User: Here is the target, the FCP1 homology domain of the mitochondrial import protein TIM50 from Gibberella zeae: TFERPYTLCLSLDDLLIHSEWTREHGWRIAKRPGVDYFIRYLSQYYELVLFTTTPYATGEPVMRKLDPFRLILWPLYREATKFEDGEIVKDLSYLNRDLSKVIIIDTKAKHVRNQPDNAIILDPWKGDKDDKNLVNLIPFLEYI

And here is the starting antibody Fv: VH: QVQLVQSGGGVVQPGRSLKLSCLASGYDFTYYAMNWVKQRPGRGLEWIGRILTSSGGTHYNQDFKDRFTISRDKSKNTLYLQMNSLRPEDTAVYYCARIFNISLSDWGQGTLVTVSS VL: DIQMTQSPSTLSASVGDRVTITCKASENVRIRLSWYQQKPGKAPKLLIYGIALLQTGVPSRFSGSGSGTDFTLTISSLQPDDFATYYCGQTASLPRTFGQGTKVEVK

In silico complex, binder last:
Amino acid sequence: TFERPYTLCLSLDDLLIHSEWTREHGWRIAKRPGVDYFIRYLSQYYELVLFTTTPYATGEPVMRKLDPFRLILWPLYREATKFEDGEIVKDLSYLNRDLSKVIIIDTKAKHVRNQPDNAIILDPWKGDKDDKNLVNLIPFLEYI
Amino acid sequence: QVQLVQSGGGVVQPGRSLKLSCLASGYDFTYYAMNWVKQRPGRGLEWIGRILTSSGGTHYNQDFKDRFTISRDKSKNTLYLQMNSLRPEDTAVYYCARIFNISLSDWGQGTLVTVSS
Amino acid sequence: DIQMTQSPSTLSASVGDRVTITCKASENVRIRLSWYQQKPGKAPKLLIYGIALLQTGVPSRFSGSGSGTDFTLTISSLQPDDFATYYCGQTASLPRTFGQGTKVEVK
């Protein structure tokens, strides 16, 4: 039987995309530079999981466009989060995985506070089209 | 700016107890795990244990589990190490440290504990 | 428990030298490998996390490499400020463990 891969959990808002309201077009969604390559390349090394605070109704259409080949096989939306002490938590115990093999990348430490040892916290992406920080994570996330 | 300010050390006799403190500032204390690390004079680093500051859940290195207790006071942003039945080999500098981005990124200045007759 | 073994224990070097320190883990620690610098009377300071990522404020002459169980810290051109003891440490499992240290001292 094949051994389970290492798991990489990714937030959505301000990590992979950035949403803005515009007067002309309403809500516009920008893809972070390099996100298509990031997902495609890392899907070869990790079980990719989306873990977002975005509600299913809003997030699912975005993910259909962002990840049309469904390389992120397990999308978890707000409905899969817990509410503890007045705050949303992305509780990794929900994954039923060996947590020594799980990393979560988010932009807000409060979301990942139940398993802070598994978290990488990055600055939120606000739409800078010259951003290279997502692609620059790839060498870090690679493993043999 | 993250700061971890330690206190509570000193010279004590074998068999006695001591409680060390680590005051945290510059970040949201309850969002991160906190750790204690021991360093005997001229020796390397030895991890004692960690506490999840939100829940209070702990995990200890087996070598310390029976005599050392980690706790915290969320209202005071303070981490504690209770050391009981102290022995001469407990003579060391004790550091508190925060895990951030999968590493011990922030360290207190250290507290010297000397156990001797 | 994952045992971390560093070599050498002590290294004599001159300013300008390329310095290489190795760290071997008894089990695969994947990306959860960090390097720390410690000067006498001071707390350890994080230099490198995730095998190769420089902590903020760390000079670019420091670099990390390796994978799985075998890791290397390199100082490309040793500076006077770099004479110190270096430790590798892993956060892949509990208990967290460190190498025994490598002292880099003046030749």
């Amino acid at each position: 039987t094949f051994e389970r891969p290492y798991t990489l959990c990714l937030s959505l808002d301000d990590l992979l995309i950035h949403s803005e309201w515009t007067r002309e077009h309403g809500w516009r969604i920008a893809k972070r530079p390099g996100v298509d390559y990031f997902i495609r390349y890392l899907s070869q090394y990790y079980e990719l999981v989306l873990f977002t605070t975005t509600p299913y109704a809003t997030g699912e259409p975005v993910m259909r466009k962002l990840d049309p080949f469904r390389l992120i096989l397990w999308p978890l939306y707000r409905e899969a989060t817990k509410f503890e002490d007045g705050e949303i938590v992305k509780d990794l115990s929900y994954l039923n995985r060996d947590l020594s093999k799980v990393i979560i990348i988010d932009t807000k430490a409060k979301h990942v506070r139940n398993q802070p040892d598994n978290a990488i916290i990055l600055d939120p992406w606000k739409g800078d089209k010259d951003d290279k920080n997502l692609v620059n994570l790839i060498p870090f996330l690679e493993y043999i | 700016q993250v700061q971890l300010v330690q206190s509570g050390g000193g010279v004590v006799q074998p068999g006695r107890s001591l409680k060390l403190s680590c005051l945290a500032s510059g970040y949201d204390f309850t969002y991160y795990a906190m750790n204690w690390v021991k360093q005997r004079p001229g020796r390397g680093l030895e991890w004692i244990g960690r506490i999840l500051t939100s829940s209070g859940g702990t995990h200890y290195n087996q070598d310390f589990k029976d005599r050392f207790t980690i706790s915290r006071d969320k209202s005071k942003n303070t981490l504690y190490l209770q050391m009981n039945s102290l022995r001469p080999e407990d003579t060391a500098v004790y550091y508190c440290a925060r895990i951030f981005n999968i590493s011990l990124s922030d360290w207190g200045q250290g507290t010297l504990v000397t156990v001797s007759s | 428990d994952i045992q971390m073994t560093q070599s050498p224990s002590t290294l004599s070097a001159s300013v300008g030298d390329r310095v290489t320190i190795t760290c071997k883990a008894s089990e695969n620690v994947r990306i959860r490998l960090s390097w720390y610098q410690q000067k006498p009377g001071k707390a350890p300071k994080l230099l490198i996390y995730g095998i190769a990522l420089l902590q903020t404020g760390v000079p670019s002459r420091f670099s990390g490499s390796g994978s799985g169980t075998d890791f290397t810290l390199t100082i490309s051109s040793l500076q006077p400020d770099d004479f110190a003891t270096y430790y590798c440490g892993q956060t892949a499992s509990l208990p967290r463990t460190f190498g025994q240290g490598t002292k880099v001292e003046v030749k």

How does it sit?

Advisor: The structures and outcomes here all come from computation, not measurement. Residues are numbered sequentially along each chain.

Heavy-chain Tyr31 lies against target Ala109, Lys110 and Arg113, and heavy-chain Leu52 against target Pro116. Heavy-chain Arg50 and light-chain Arg96 form salt bridges with target Asp117. Heavy-chain CDR-H3 meets the target strand carrying Ile120 and Ile121, while light-chain Ile31 rests on target Ile103 and Phe140. Each step is compared with the working design, the best so far.

User: True or false: heavy-chain R50M + I102R would boost predicted affinity.

Advisor: False; predicted affinity falls sharply. Heavy-chain Arg50 pairs with target Asp117, and heavy-chain Ile102 sits against target Ile120 and Phe140. Methionine cannot form that salt bridge, and arginine brings charge to a greasy patch. Either could be responsible, but the variant has no reliable modelled placement to inspect. The starting design stays.

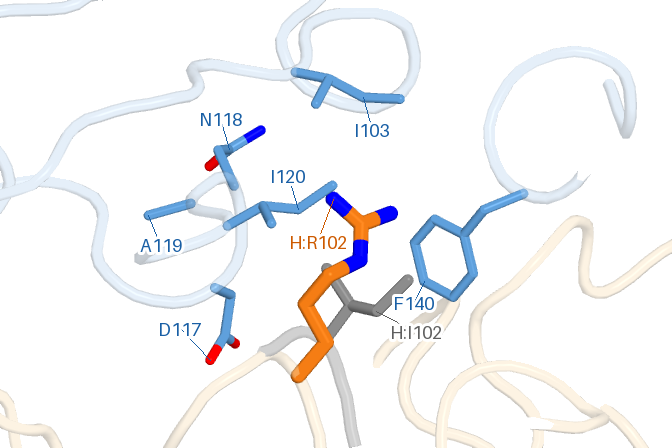
Heavy-chain I102R near target Ile120 and Phe140, with the old side chain gray, the new one orange and target residues blue. The close-ups each come from a single predicted structure, whose polar contacts are dashed; the text follows the consensus of the predictions, so the two can differ.

User: With heavy-chain N101D, would the complex be more or less stable?

Advisor: Much less stable, the prediction says. In CDR-H3, Asn101 touches target Ile120 and hydrogen-bonds to the backbone of target Ile121. Aspartate has a similar shape but is charged, and its side chain cannot donate a hydrogen bond. That may explain the loss, though the variant's position is too uncertain to tell. It is dropped.

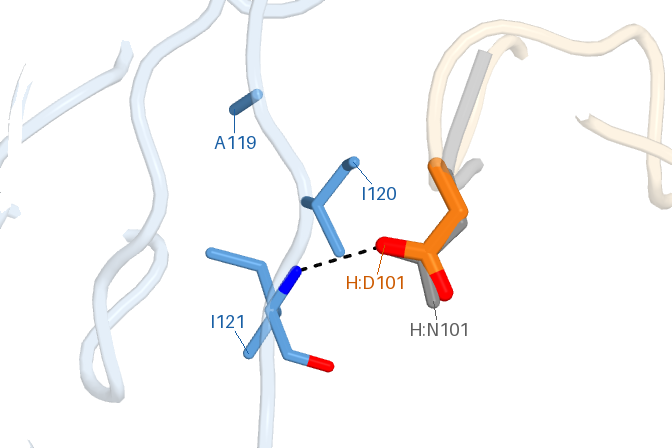
Heavy-chain N101D beside target Ala119, Ile120 and Ile121.

User: Can heavy-chain Y31L + S54L out-bind the working design?

Advisor: No, it is predicted to fall short. Leu31, in CDR-H1, meets the same target residues as the tyrosine: Ala109, Lys110 and Arg113. Leu54, in CDR-H2, leans on target Arg113, which the serine only grazes. The contacts do not explain the decline, though two purely hydrophobic side chains may suit this charged surface poorly. Neither is kept.

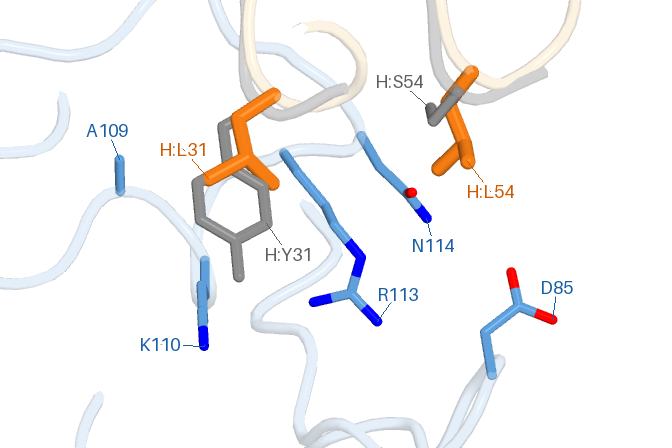
Heavy-chain Y31L + S54L with target Ala109, Lys110, Arg113 and Asn114.

User: If we swap in heavy-chain Y31P + F100N, does the binder hold on any differently?

Advisor: Yes, it is expected to lose much of its hold. Heavy-chain Tyr31 covers target Ala109, Lys110 and Arg113, and heavy-chain Phe100 touches target Ile121. Proline could distort CDR-H1, and asparagine offers isoleucine little hydrophobic surface. No dependable arrangement emerges, and the blame cannot be divided. Both are discarded.

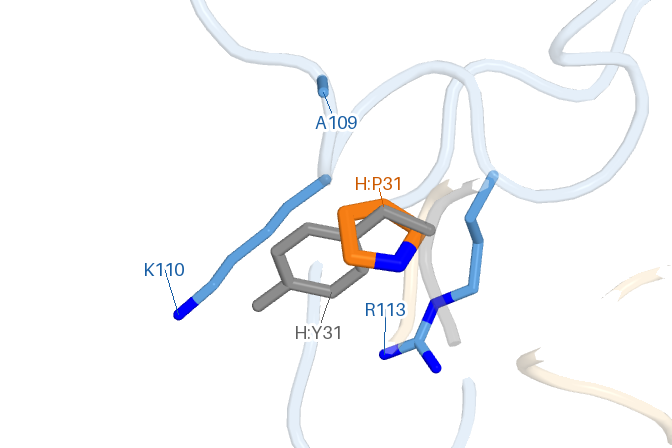
Heavy-chain Y31P beside target Ala109, Lys110 and Arg113.

User: Is heavy-chain L52I better, worse or the same for binding?

Advisor: Better, as modelled. Both isomers rest against target Pro116 from CDR-H2. Nearby, heavy-chain Ser54 gains a hydrogen bond to the backbone of target Arg113, while light-chain Arg32 loses one to the backbone of target Val102. Isoleucine branches closer to the main chain, which perhaps seats the loop more snugly. L52I joins the working design.

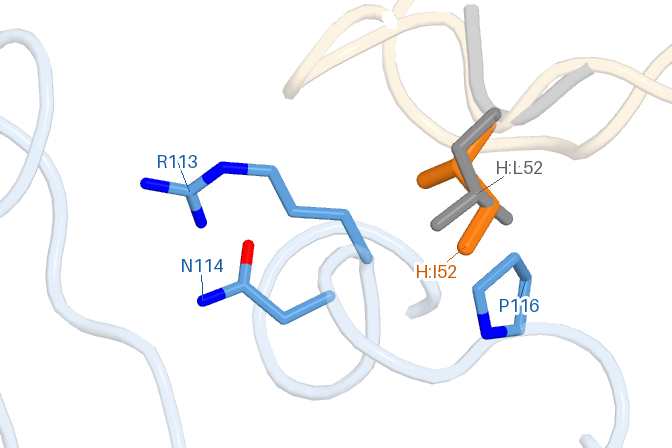
Heavy-chain L52I with target Arg113, Asn114 and Pro116.

User: Is heavy-chain I99F + light-chain R32F worse at binding than the working design?

Advisor: No, it is predicted to be better. In CDR-H3, Ile99 only brushes target Asp117, whereas Phe99 lies against both Pro116 and Asp117. In CDR-L1, Arg32 gives up a hydrogen bond to the target's Asp117 backbone, and Phe32 settles against target Asn118.

Elsewhere, heavy-chain Tyr31 reaches target Glu87, heavy-chain Asn101 loses contact with target Ile120, and light-chain Arg30 trades a hydrogen bond to target Tyr6 for one to the backbone of target Ser100. The rings plausibly fill space better, but neither can be credited alone. Both are carried forward.

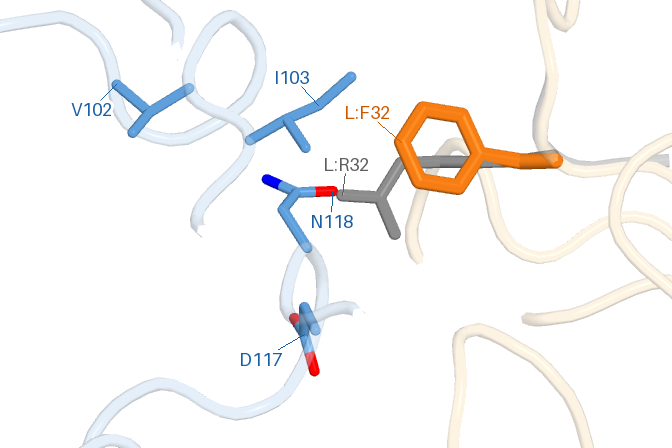
Light-chain R32F among target Val102, Ile103, Asp117 and Asn118.

User: True or false: heavy-chain F100V would raise predicted affinity.

Advisor: False; predicted affinity stays about level. The smaller valine loses the ring's contact with target Ile121, while heavy-chain Ala33 picks up target Pro116. Either the ring contributes little or the new contact compensates. Phe100 stays.

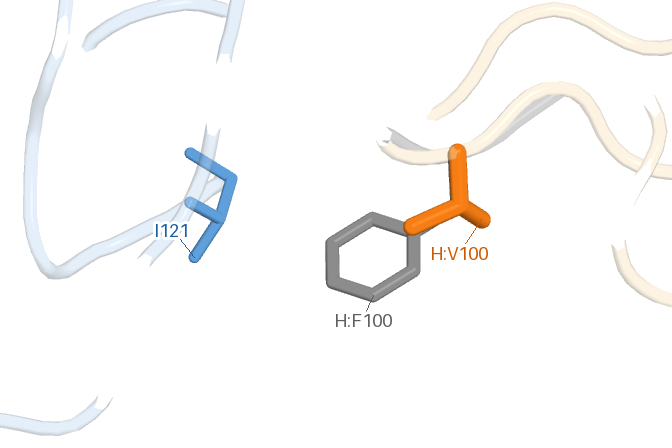
Heavy-chain F100V next to target Ile121.

User: Would heavy-chain S55T make the complex more or less stable?

Advisor: About equally stable in the prediction. Ser55, in CDR-H2, has no lasting contact with the target. Threonine, one methyl group larger, reaches target Asn114, but that touch apparently adds little. The serine remains.

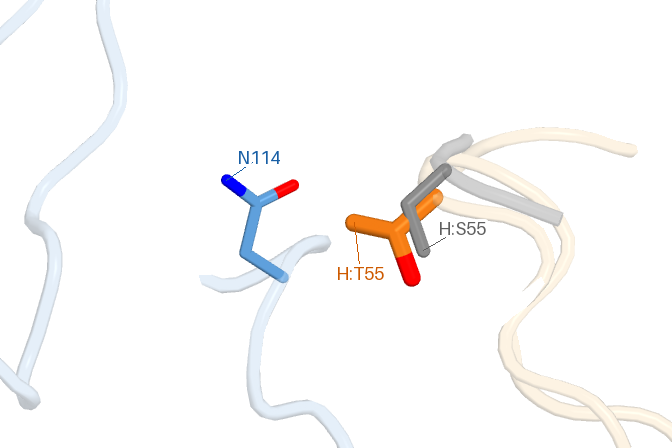
Heavy-chain S55T next to target Asn114.

User: Can heavy-chain Y31H + S54Y bind more tightly than the working design?

Advisor: No, the prediction is roughly a tie. His31 keeps target Ala109 and Lys110 but loses the tyrosine's contact with Arg113 and its hydrogen bond to Glu87. Tyr54 gives up the serine's hydrogen bond to target Asn114, still touches Arg113 and Asn114, and hydrogen-bonds to target Glu84 and Asp85. Heavy-chain Asn101 also regains target Ile120. Gains and losses may cancel, and neither substitution is adopted.

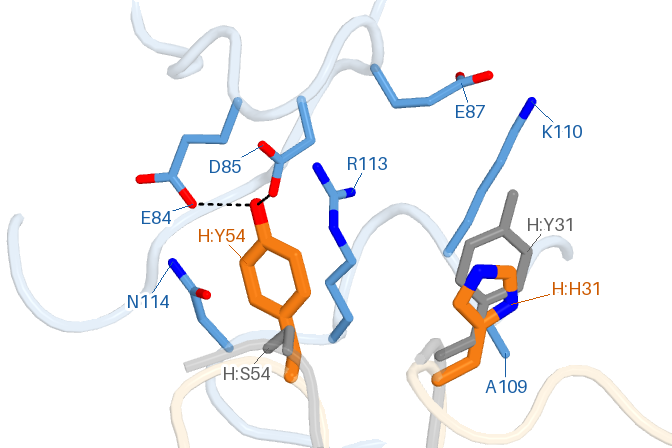
Heavy-chain Y31H + S54Y with target Glu84, Asp85, Glu87, Lys110 and Arg113.

User: Does light-chain L94S change the binder's hold?

Advisor: Not really; the computed hold is much as before. Leu94, in CDR-L3, only skims target Asp117, and serine makes no consistent contact, so there seems little to lose. The working design is unchanged.

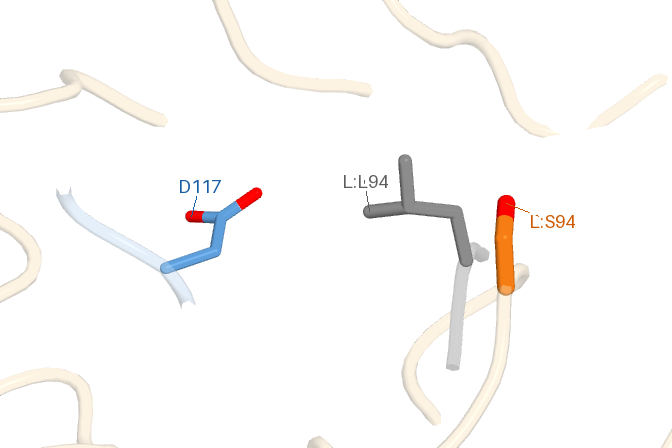
Light-chain L94S near target Asp117.

User: Is heavy-chain Y31D + I102L better, worse or the same?

Advisor: About the same in predicted binding. Asp31 loses target Glu87 but keeps Ala109 and Lys110 and forms a salt bridge with Arg113. Leu102 retains target Asn118 and Ile120 but loses Phe140. The salt bridge may offset those losses, or both substitutions may simply be mild. Neither is taken up.

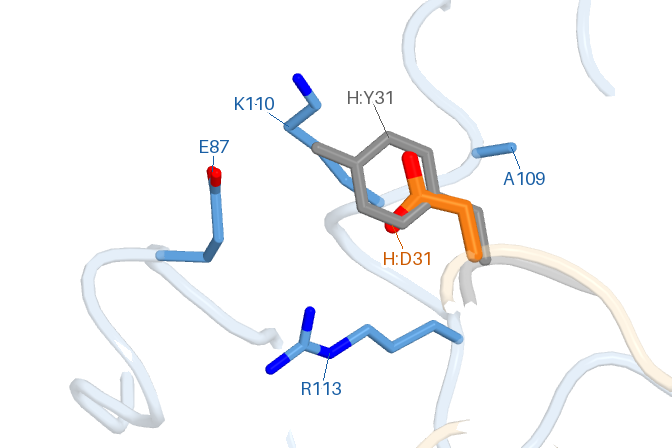
Heavy-chain Y31D with target Glu87, Ala109, Lys110 and Arg113.

User: Is heavy-chain N101H + light-chain I31R worse than the working design?

Advisor: Yes, it is predicted to be far worse. Heavy-chain His101 loses the hydrogen bond to the target's Ile121 backbone and hardly meets that residue. Light-chain Ile31 lies against target Ile103, Phe140 and Tyr143; arginine keeps only Phe140 of these, and hydrogen-bonds to the backbone of target Pro139 and Phe140. Light-chain Leu53 also loses target Phe140.

Charge in a hydrophobic patch is a plausible cause. So is replacing Asn101, given the aspartate result. The pair is set aside.

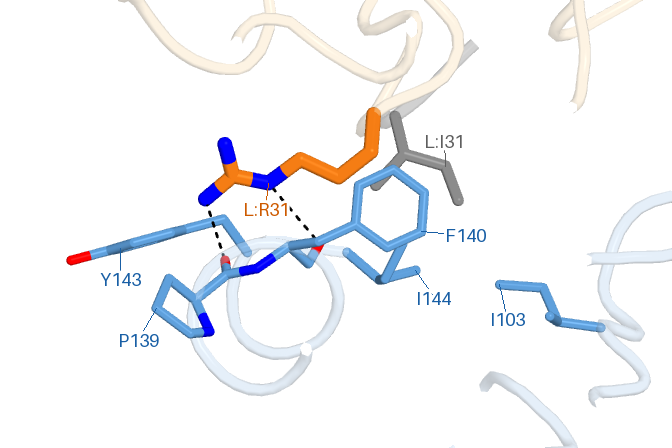
Light-chain I31R among target Ile103, Pro139, Phe140 and Tyr143.

User: True or false: light-chain I31M would boost predicted affinity.

Advisor: True, predicted affinity goes up. Methionine meets the same target residues as isoleucine, Ile103, Phe140 and Tyr143, so the contacts alone do not explain the gain. Its longer, flexible side chain may fit them more closely while staying uncharged, unlike arginine. I31M enters the working design.

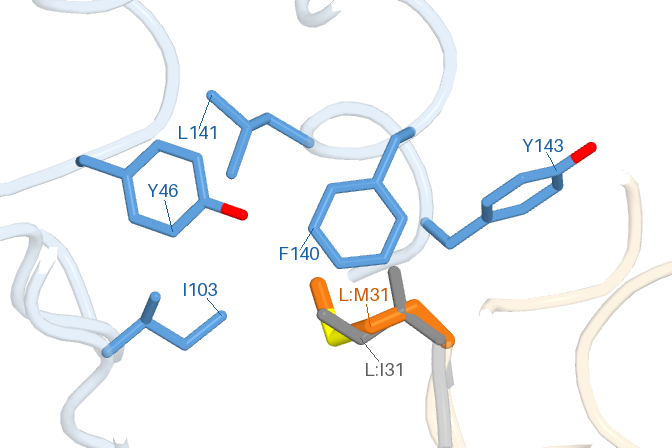
Light-chain I31M among target Ile103, Phe140 and Tyr143.

User: With light-chain R30K, is the complex more or less stable?

Advisor: About equally stable, as computed. Both side chains reach from CDR-L1 to target Tyr6 and Ile144, and light-chain Met31 now touches Ile144 too. Either long, positively charged residue seems to serve. Arg30 stays.

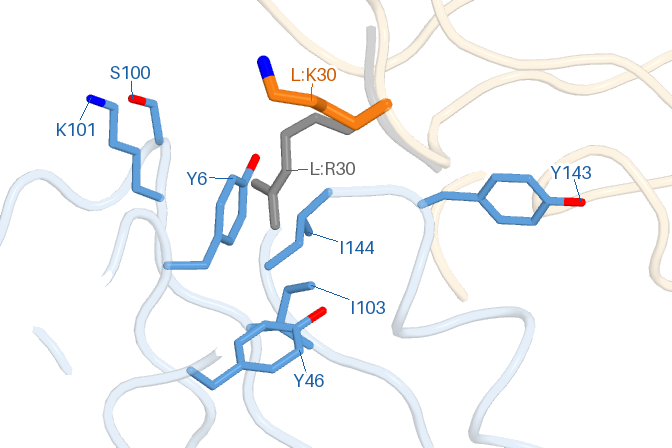
Light-chain R30K near target Tyr6 and Ile144.

User: Which design comes out best?

Advisor: The one carrying heavy-chain L52I + I99F and light-chain I31M + R32F: VH: QVQLVQSGGGVVQPGRSLKLSCLASGYDFTYYAMNWVKQRPGRGLEWIGRIITSSGGTHYNQDFKDRFTISRDKSKNTLYLQMNSLRPEDTAVYYCARFFNISLSDWGQGTLVTVSS VL: DIQMTQSPSTLSASVGDRVTITCKASENVRMFLSWYQQKPGKAPKLLIYGIALLQTGVPSRFSGSGSGTDFTLTISSLQPDDFATYYCGQTASLPRTFGQGTKVEVK

It is predicted to bind far better than the start, with a confidently modelled interface.

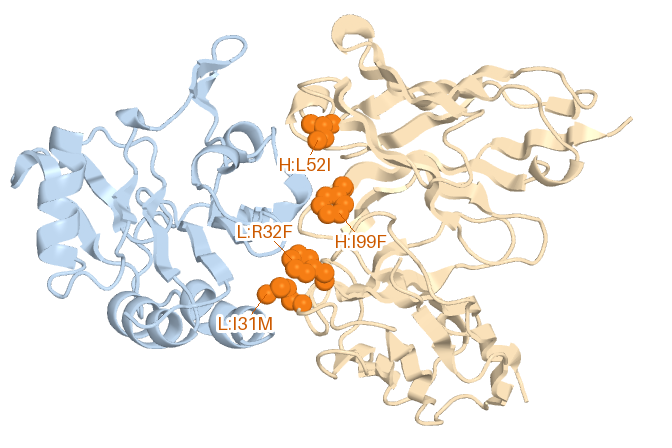
The whole final complex, with the target pale blue, the binder pale orange and side chains that differ from the start as orange spheres.

User: What does this target want from a binder?

Advisor: The predictions favor close hydrophobic fit around a few polar anchors. The target's Ile103, Phe140 and Tyr143 patch prefers methionine at light-chain 31, with light-chain Phe32 alongside on Ile103. Target Pro116 suits heavy-chain Ile52 and Phe99, although the two phenylalanines are assessed only together. Heavy-chain 102, by target Ile120, appears to need an aliphatic side chain.

The favored anchors are heavy-chain Asn101 on the target's Ile121 backbone, and heavy-chain Arg50 and light-chain Arg96 on target Asp117, though neither arginine is tested alone. Heavy-chain 31 and 54, near target Arg113, fare best with side chains able to hydrogen-bond. Heavy-chain 55 and 100 and light-chain 30 and 94 tolerate the alternatives tried.

The predictions argue most directly against aspartate at heavy-chain 101. On evidence from paired substitutions, they also discourage histidine there, losing heavy-chain Arg50, proline at heavy-chain 31, leucines at both heavy-chain 31 and 54, and arginine at heavy-chain 102 or light-chain 31, where the target is hydrophobic.